# Reshaping a minibinder against an acyl carrier protein

A single serine defines an acyl carrier protein, for it bears the phosphopantetheine arm on which acyl chains travel. Our target is an acyl carrier protein from Streptomycetaceae, and its intended partner is a helical minibinder of 93 residues.

Target sequence: MQPEFDEVEIRRLVTKQVESLTGTSAGEDDDLFDLGLTSANAALLSTWIEATFGVPVTMRTVFERPEIGLLVAAIAQPPGGGDRT

Starting binder: PSARRRRRLRKLEEYKEIIERIAEALSEEGPSPEEKSRRFLEFLEEEKERARAAGLEDLLEFVSDFEREVRRGRVDLEALGRALKREVERFRQ

Backbone model:
Amino acid sequence: MQPEFDEVEIRRLVTKQVESLTGTSAGEDDDLFDLGLTSANAALLSTWIEATFGVPVTMRTVFERPEIGLLVAAIAQPPGGGDRT
Amino acid sequence: PSARRRRRLRKLEEYKEIIERIAEALSEEGPSPEEKSRRFLEFLEEEKERARAAGLEDLLEFVSDFEREVRRGRVDLEALGRALKREVERFRQ
């Protein structure tokens, strides 16, 4: 039952979750911490990403890639399971 | 923007010990959810005061992010604790 998530779908879902956490509209290139994402939100987002997409993203990854476009790329190319295709 | 991202990543590495303490504080059992939240907020206030006294402004802001989120009342403390515990376990690899 694992629906495959293409990049468009990943981007849409991540955007909705980020907007829920920050309470603001979020563009692909906006710095999430400038939009109000807190360090606590970053930790919660990483947990949500793993639950939703099966990708083991950490709080560190959110700090490293604090833009929706970058997070989507990280989800589409997961560590250990995201070897080249 | 990438300079800010790199600075935040360095802060995360510098904050491994405070992350460990936050995760430990969130794992402590209390008599009620309200008491757990109160104890966690007291812990955060103490950490903020230590950071302020030491002149560690970036650490102060890092800790304040957790305090702000808890005070907003929208955070699942159990989920937050699990997320931070995963980060702590990465420190030990």

All structures and outcomes described here are computational predictions, and none is a measurement.

In the starting model, the binder's first helix lies against target Phe33, Met59, Arg60 and Phe63, and forms salt bridges to target Asp31, Asp34 and Arg60. Its third helix covers the target's stretch from Thr38 to Asn41, which includes Ser39, while its fourth reaches target Glu50 and Thr58. Each mutant is made from, and compared with, the best design so far, called the baseline.

## 1. Tyrosine 15 to glutamine

Our calculations indicate that changing tyrosine 15 to glutamine is neutral toward complex formation. In this baseline, Tyr15 of the binder's first helix has no persistent contact with the target, and the glutamine only grazes target Ser39. Elsewhere, binder Arg90 loses contact with target Thr58. A ring that is not engaged presumably costs little to remove. The baseline keeps its tyrosine.

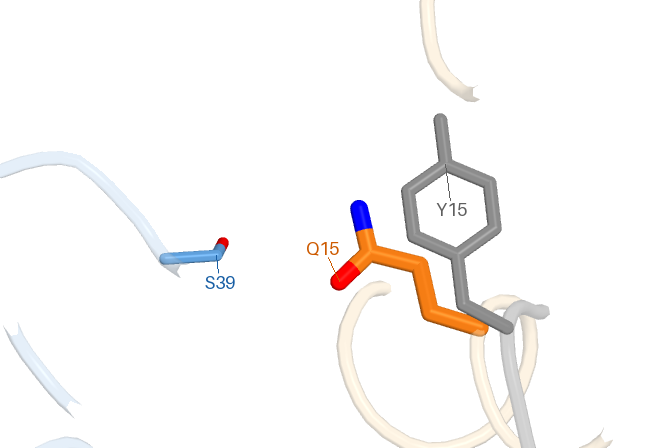
Tyrosine 15 to glutamine near target Ser39, with the old binder overlaid on the new pose; the old side chain is gray, the new one orange and the target's residues blue. Dashes in these pictures mark polar contacts in a single prediction; the description keeps to bonds found in a majority of the models.

## 2. Leucine 9 to glutamate and aspartate 65 to leucine

Once leucine 9 to glutamate and aspartate 65 to leucine are introduced together, the predicted interaction weakens greatly. Binder Leu9, in the first helix, packs against target Arg60, and binder Asp65, in the third, rests on target Thr38. The mutant cannot be placed reliably on the target, so there are no new contacts to inspect. Glutamate might seem a natural partner for arginine, but it sacrifices a nonpolar surface, while leucine removes a polar group beside a threonine. Either substitution or both could be responsible, and neither is kept.

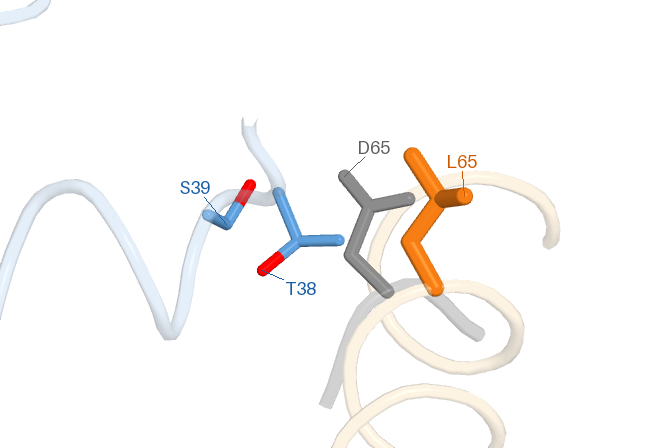
Aspartate 65 to leucine beside target Thr38 and Ser39, with the mutant overlaid on the earlier design's pose.

## 3. Phenylalanine 66 to proline

Changing phenylalanine 66 to proline probably impairs binding severely. Phe66 sits in the binder's third helix and packs against target Ala40; with proline there, no dependable model of the complex emerges. Proline lacks the amide hydrogen needed for helical hydrogen bonding and tends to kink a helix. The likely explanation is distortion of a segment that also presents binder Phe62, Asp65 and Glu69 to the target. The substitution is discarded.

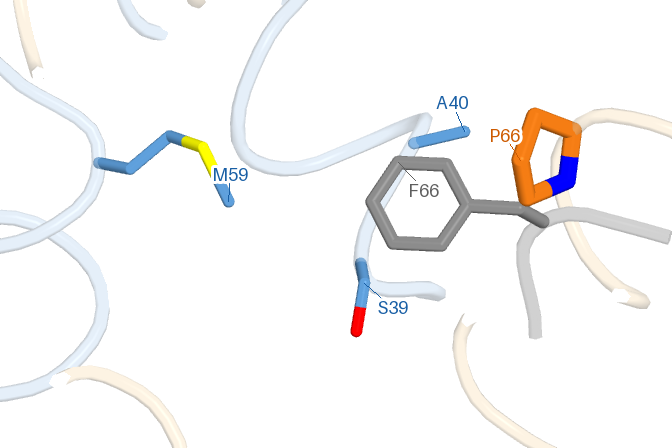
Phenylalanine 66 to proline, with target Ser39, Ala40 and Met59.

## 4. Leucine 60 to glutamate

For the binder in complex with the target, leucine 60 to glutamate is predicted to enhance affinity. Neither side chain at this position in the binder's third helix makes a lasting contact with the target, and the only difference at the interface is that binder Arg8 no longer packs against target Phe63. The contacts therefore do not explain the gain. Glu60 is carried into the new baseline.

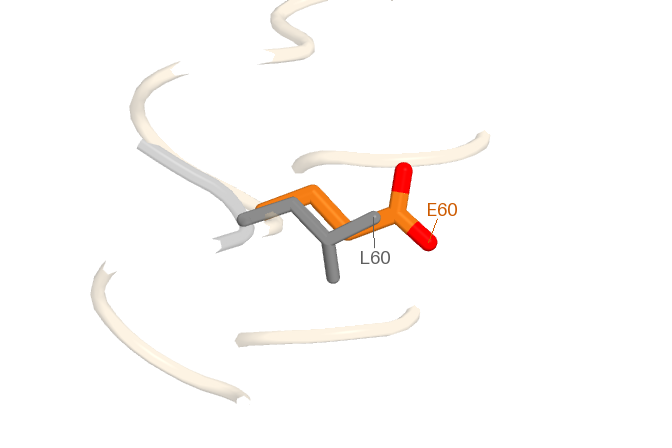
Leucine 60 to glutamate, with the old binder overlaid on the new pose and no target residue close enough to be drawn.

## 5. Phenylalanine 62 to leucine

In terms of predicted binding, phenylalanine 62 to leucine is a step backward from the baseline. Both residues pack against target Ser39 and Ala40 from the binder's third helix. The mutant even adds contacts, between binder Arg8 and target Phe63 and between binder Phe66 and target Ala43. Touching the same neighbors does not guarantee an equal fit, however, and a broad, flat ring may cover these small residues more completely than a branched chain does. Phe62 stays.

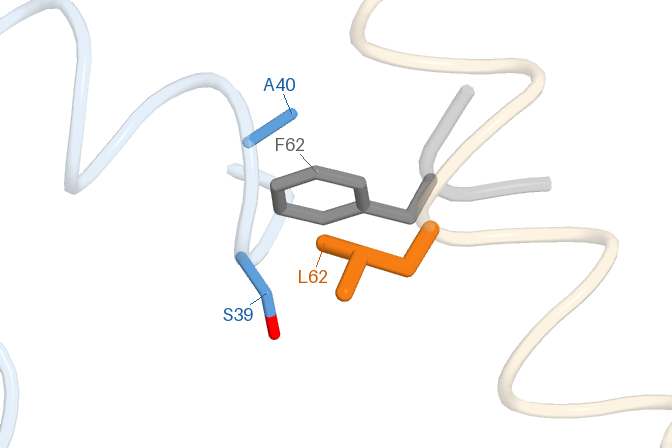
Phenylalanine 62 to leucine, with target Ser39 and Ala40.

## 6. Phenylalanine 66 to leucine

Changing phenylalanine 66 to leucine may render the binder more potent than the baseline, according to the model. Binder Phe66 now touches target Ala40 and Leu44, whereas the leucine retains only Leu44. Hydrogen bonds appear elsewhere, from binder Tyr15 to target Ser39 and from binder Glu87 to the backbone of target Arg60.

Unlike proline, leucine suits a helix well, and its smaller bulk may let the surrounding side chains settle against the target. Notice that the same exchange has the opposite predicted effect one turn away, at position 62. Leu66 joins the baseline.

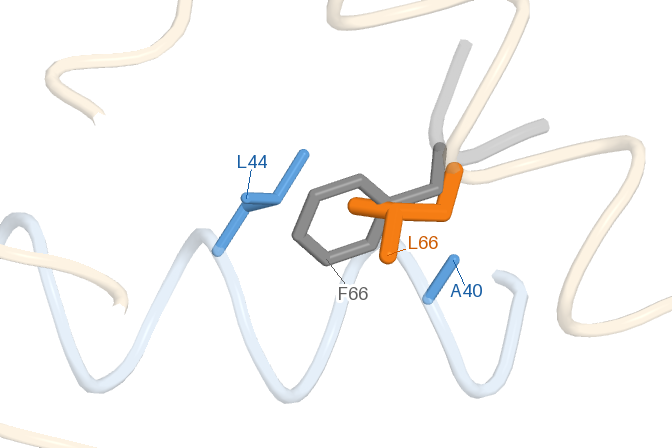
Phenylalanine 66 to leucine, with target Ala40 and Leu44.

## 7. Tyrosine 15 to glutamine

Our calculations indicate that tyrosine 15 to glutamine, made in this baseline, strongly disfavors complex formation. Binder Tyr15 now hydrogen-bonds to target Ser39 and packs against both Ser39 and Phe63. Glutamine preserves the hydrogen bond but loses the packing, which suggests that the ring supplies much of the residue's value. The contrast with mutant 1 is instructive, since a substitution tolerated while a side chain is idle can become costly once it is engaged. Tyr15 is retained.

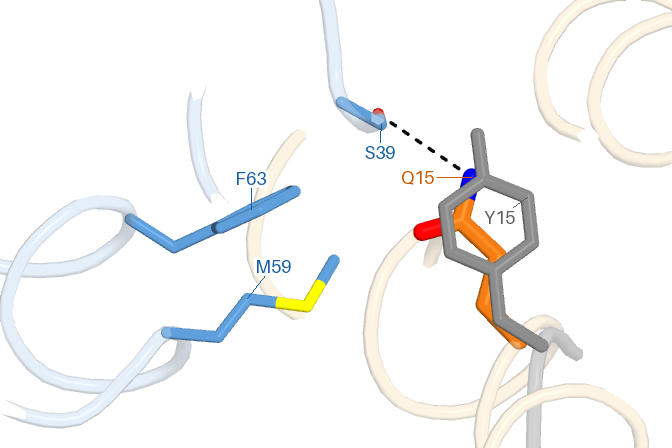
Tyrosine 15 to glutamine, with target Ser39, Met59 and Phe63.

## 8. Alanine 83 to phenylalanine

Once alanine 83 to phenylalanine is introduced, the modelled interaction strengthens. From the binder's fourth helix, alanine reaches only target Thr47, but phenylalanine extends to target Ser46 and Met59 as well. Binder Glu87 gives up its packing on target Met59 and its hydrogen bond to the backbone of target Arg60, and instead joins binder Arg90 against target Thr58.

The ring appears to fill space that a methyl group leaves open, and the flexible, nonpolar side chain of methionine is a good partner for an aromatic face. Phe83 is carried forward.

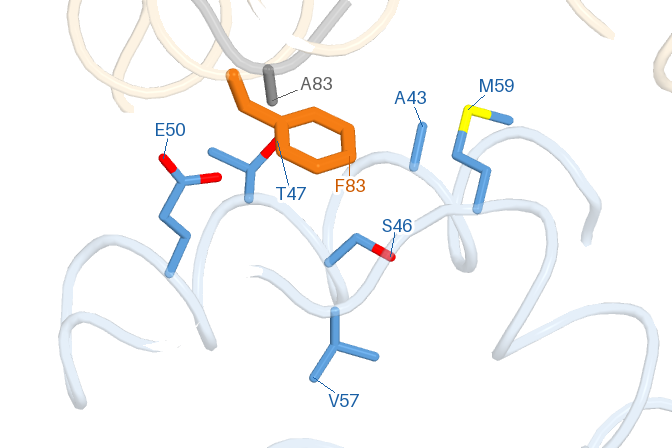
Alanine 83 to phenylalanine, with target residues including Ser46, Thr47 and Met59.

## 9. Alanine 79 to proline

Changing alanine 79 to proline probably makes no difference to binding. Either residue at this position in the binder's fourth helix only brushes target Thr47 and Ala51. Position 79 lies near the start of its helix, where proline is more easily accommodated, and this may explain the contrast with position 66. The baseline is unchanged.

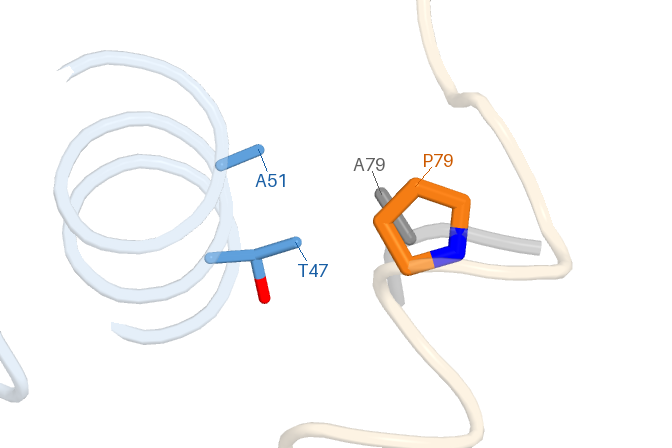
Alanine 79 to proline, with target Thr47 and Ala51.

## 10. Serine 37 to arginine

For the bound complex, serine 37 to arginine is computed to be an affinity-neutral change. The position belongs to the binder's second helix, and neither residue engages the target. Although the target carries many acidic groups, the added positive charge finds no partner among them. Ser37 remains.

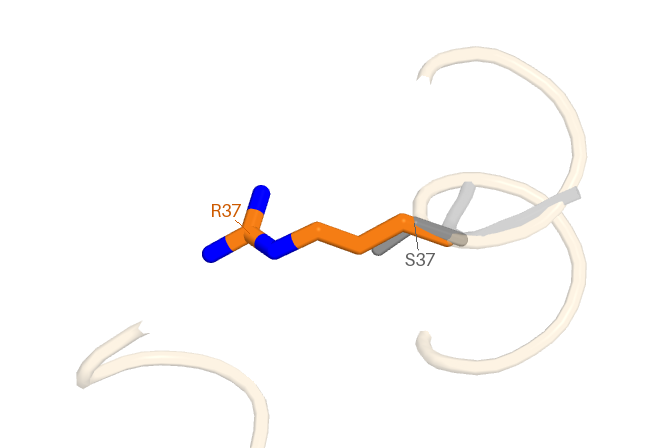
Serine 37 to arginine, with no target residue close enough to be drawn.

## 11. Glutamate 45 to glutamine

In terms of expected binding, glutamate 45 to glutamine is neither a gain nor a loss. The substitution removes a negative charge from the binder's second helix while preserving the side chain's size. Neither form stays in contact with the target, which probably accounts for the indifference. The baseline keeps Glu45.

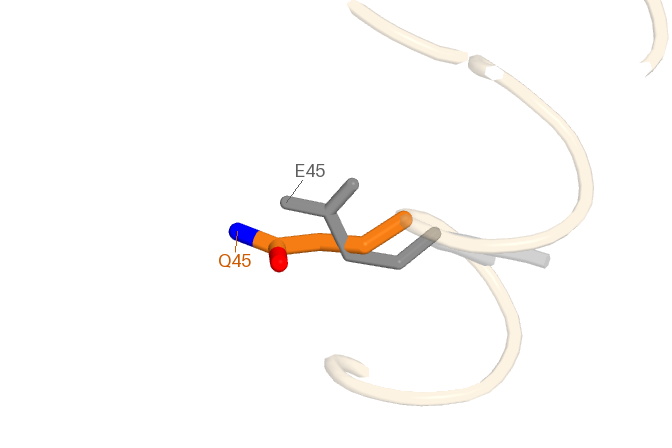
Glutamate 45 to glutamine, with no target residue in range.

## 12. Arginine 5 to threonine and alanine 79 to proline

Together, arginine 5 to threonine and alanine 79 to proline may make the binder more potent than the baseline, as modelled. In the binder's first helix, Arg5 only grazes target Glu64, whereas the compact threonine packs against it. Binder Pro79 still brushes target Thr47, though no longer Ala51. Binder Arg4 gains a salt bridge to target Asp31, while binder Arg8 loses a hydrogen bond to the backbone of target Phe63 and binder Leu66 leaves target Leu44.

Because Pro79 alone is neutral in this same baseline, Thr5 is the likelier source of the gain, although it may depend on the proline. A short side chain perhaps lets this end of the helix seat more closely. Both substitutions are carried forward.

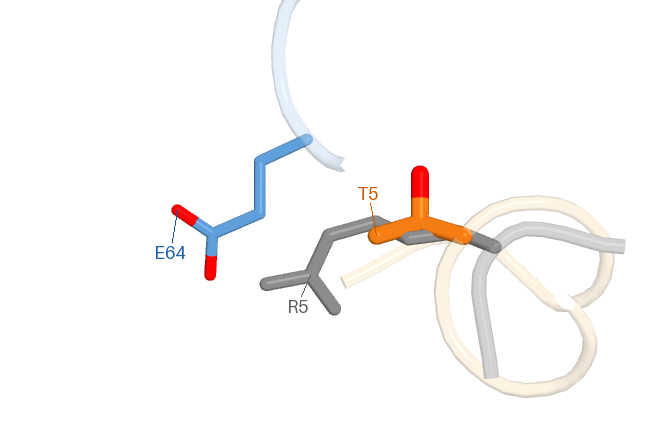
Arginine 5 to threonine, with target Glu64.

## 13. Tyrosine 15 to glutamine

Our calculations indicate that tyrosine 15 to glutamine disfavors complex formation in this baseline. As in mutant 7, glutamine keeps the hydrogen bond to target Ser39 but gives up the packing on Ser39 and Phe63. The interface also shifts: binder Asp65 hydrogen-bonds to target Thr38, binder Leu66 regains target Leu44, and binder Phe83 exchanges target Thr47 for Ala43. These adjustments may soften the penalty, which is smaller than before, but they do not replace the ring. Tyr15 stays.

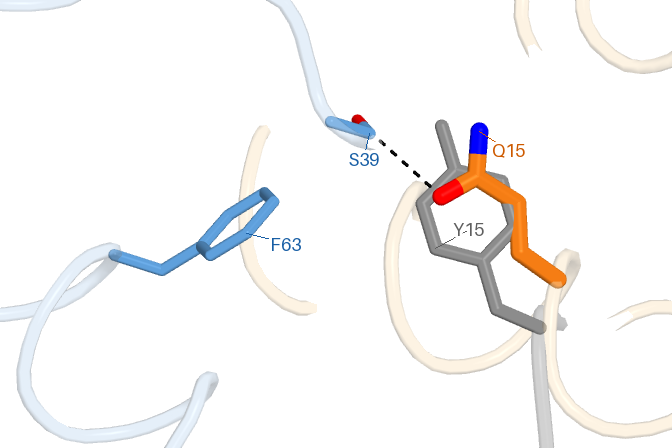
Tyrosine 15 to glutamine, with target Ser39 and Phe63.

## 14. Leucine 12 to glutamine

Once leucine 12 to glutamine is introduced, the computed interaction weakens sharply. Leu12, in the binder's first helix, nestles among target Met59, Arg60 and Phe63. Glutamine holds only Phe63, and a renewed contact between binder Leu66 and target Leu44 does not compensate. Methionine, phenylalanine and the aliphatic stem of arginine make a largely nonpolar surface, where an amide would probably shed water without finding hydrogen bonds in return. Leu12 is retained.

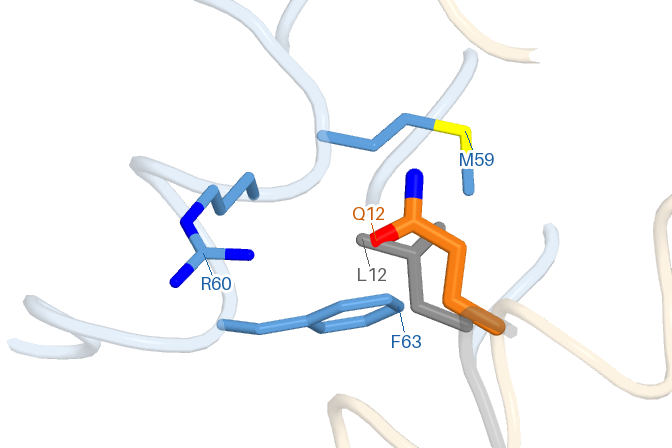
Leucine 12 to glutamine, with target Met59, Arg60 and Phe63.

## 15. Arginine 82 to alanine

Changing arginine 82 to alanine probably leaves binding as it is. Although it adjoins Phe83 in the binder's fourth helix, neither Arg82 nor its replacement has a stable contact with the target. Consecutive residues in a helix point about 100 degrees apart, so one can be engaged while its neighbor is free. The baseline keeps Arg82.

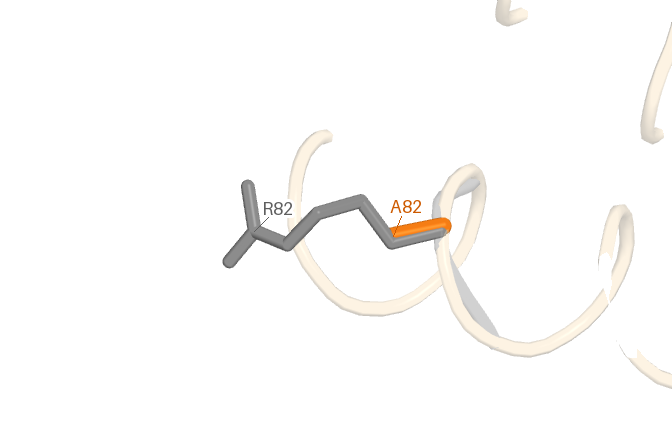
Arginine 82 to alanine, with no target residue near enough to appear.

## 16. Phenylalanine 83 to serine

For the binder on its target, phenylalanine 83 to serine is predicted to reduce affinity. Serine touches and hydrogen-bonds to target Thr47, but cannot reach target Ser46 or Met59. Binder Glu87 returns to target Met59, and binder Tyr15 loses its packing on target Phe63. Both alanine and serine thus fare worse than phenylalanine here, suggesting that the site rewards nonpolar bulk more than an added hydrogen bond. Phe83 stays.

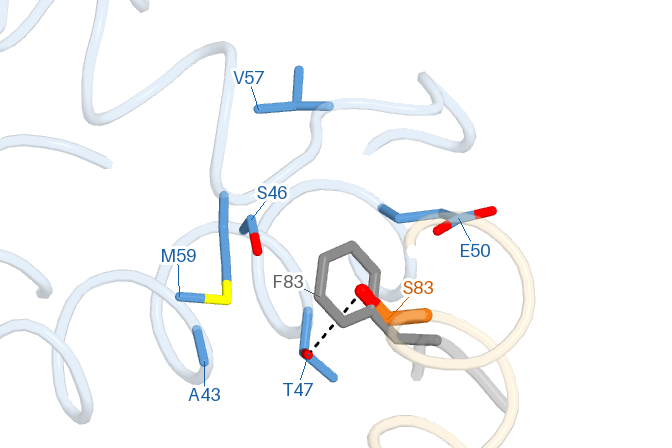
Phenylalanine 83 to serine, with target residues including Ser46, Thr47 and Met59.

## 17. Glutamate 78 to valine

In terms of modelled binding, glutamate 78 to valine is level with the baseline. Neither side chain, early in the binder's fourth helix, maintains contact with the target. Added nonpolar surface presumably offers nothing without a partner to pack against. Glu78 remains.

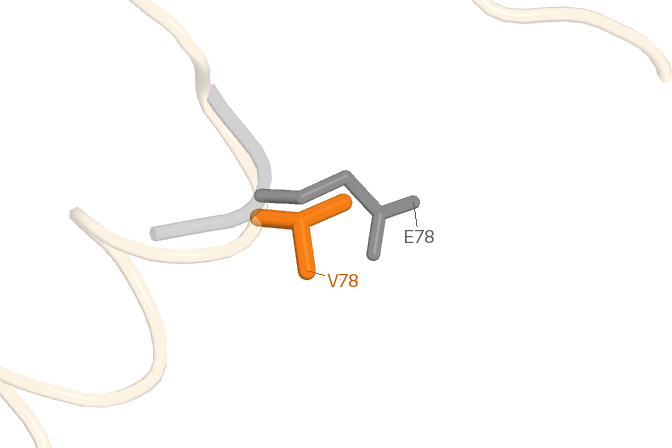
Glutamate 78 to valine, with no target residue close enough to be drawn.

## 18. Arginine 8 to glutamine

Changing arginine 8 to glutamine may leave the binder less potent than the baseline, by this prediction. From the binder's first helix, Arg8 forms a salt bridge with target Asp31 and packs against target Phe33 and Phe63. The shorter, uncharged glutamine retains only Phe63, while binder Phe83 picks up target Ala43. Arginine seems suited to this spot because it can lie along aromatic rings and still deliver a charge to the aspartate. The substitution is not kept.

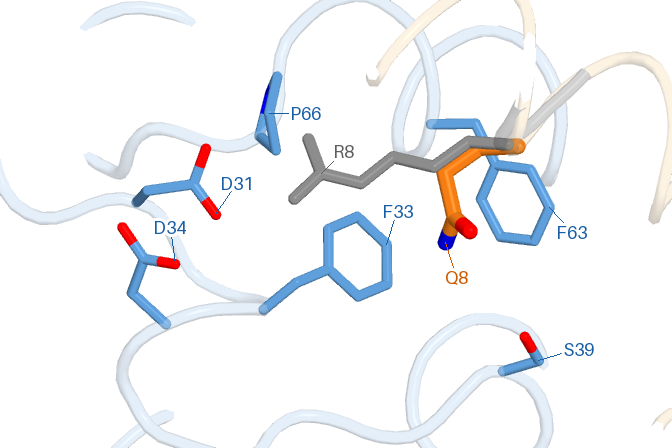
Arginine 8 to glutamine, with target residues including Asp31, Phe33 and Phe63.

## The resulting design

The best design is mutant 12, which is predicted to bind far better than the starting binder and has a confidently modelled interface. It carries arginine 5 to threonine, leucine 60 to glutamate, phenylalanine 66 to leucine, alanine 79 to proline and alanine 83 to phenylalanine.

Final binder: PSARTRRRLRKLEEYKEIIERIAEALSEEGPSPEEKSRRFLEFLEEEKERARAAGLEDLEEFVSDLEREVRRGRVDLEPLGRFLKREVERFRQ

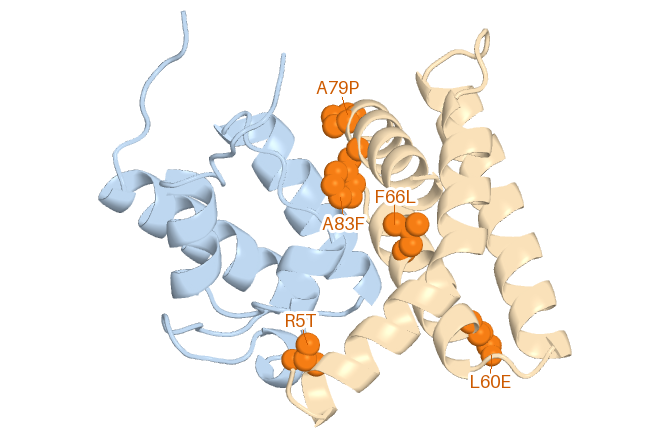
The final complex, with the target in pale blue, the binder in pale orange and the side chains that differ from the start as orange spheres.

## What this target wants from a binder

The predictions favor close packing around target Met59, Phe63 and Ser39. On the binder, this means a nonpolar leucine at 12, a tyrosine at 15 that packs as well as hydrogen-bonds, and aromatic rings at 62, over target Ser39 and Ala40, and at 83, over target Ser46, Thr47 and Met59. They also favor arginine at binder position 8, reaching target Asp31. Smaller residues are preferred at binder position 66, where leucine surpasses phenylalanine, and probably at 5, where threonine meets target Glu64. Glutamate is favored at binder position 60 for reasons the contacts do not reveal. Salt bridges from binder Arg4 to target Asp31 and Asp34, and from binder Arg86 to target Glu50, are present in the model but untested by substitution.

The predictions argue against polar replacements for the binder's engaged leucine and rings, even when a hydrogen bond survives or appears, and against proline at position 66 within the third helix. They also disfavor pairing glutamate at 9 with leucine at 65. The substitutions tried at binder positions 37, 45, 78 and 82, which make no lasting contact with the target, leave predicted binding about the same.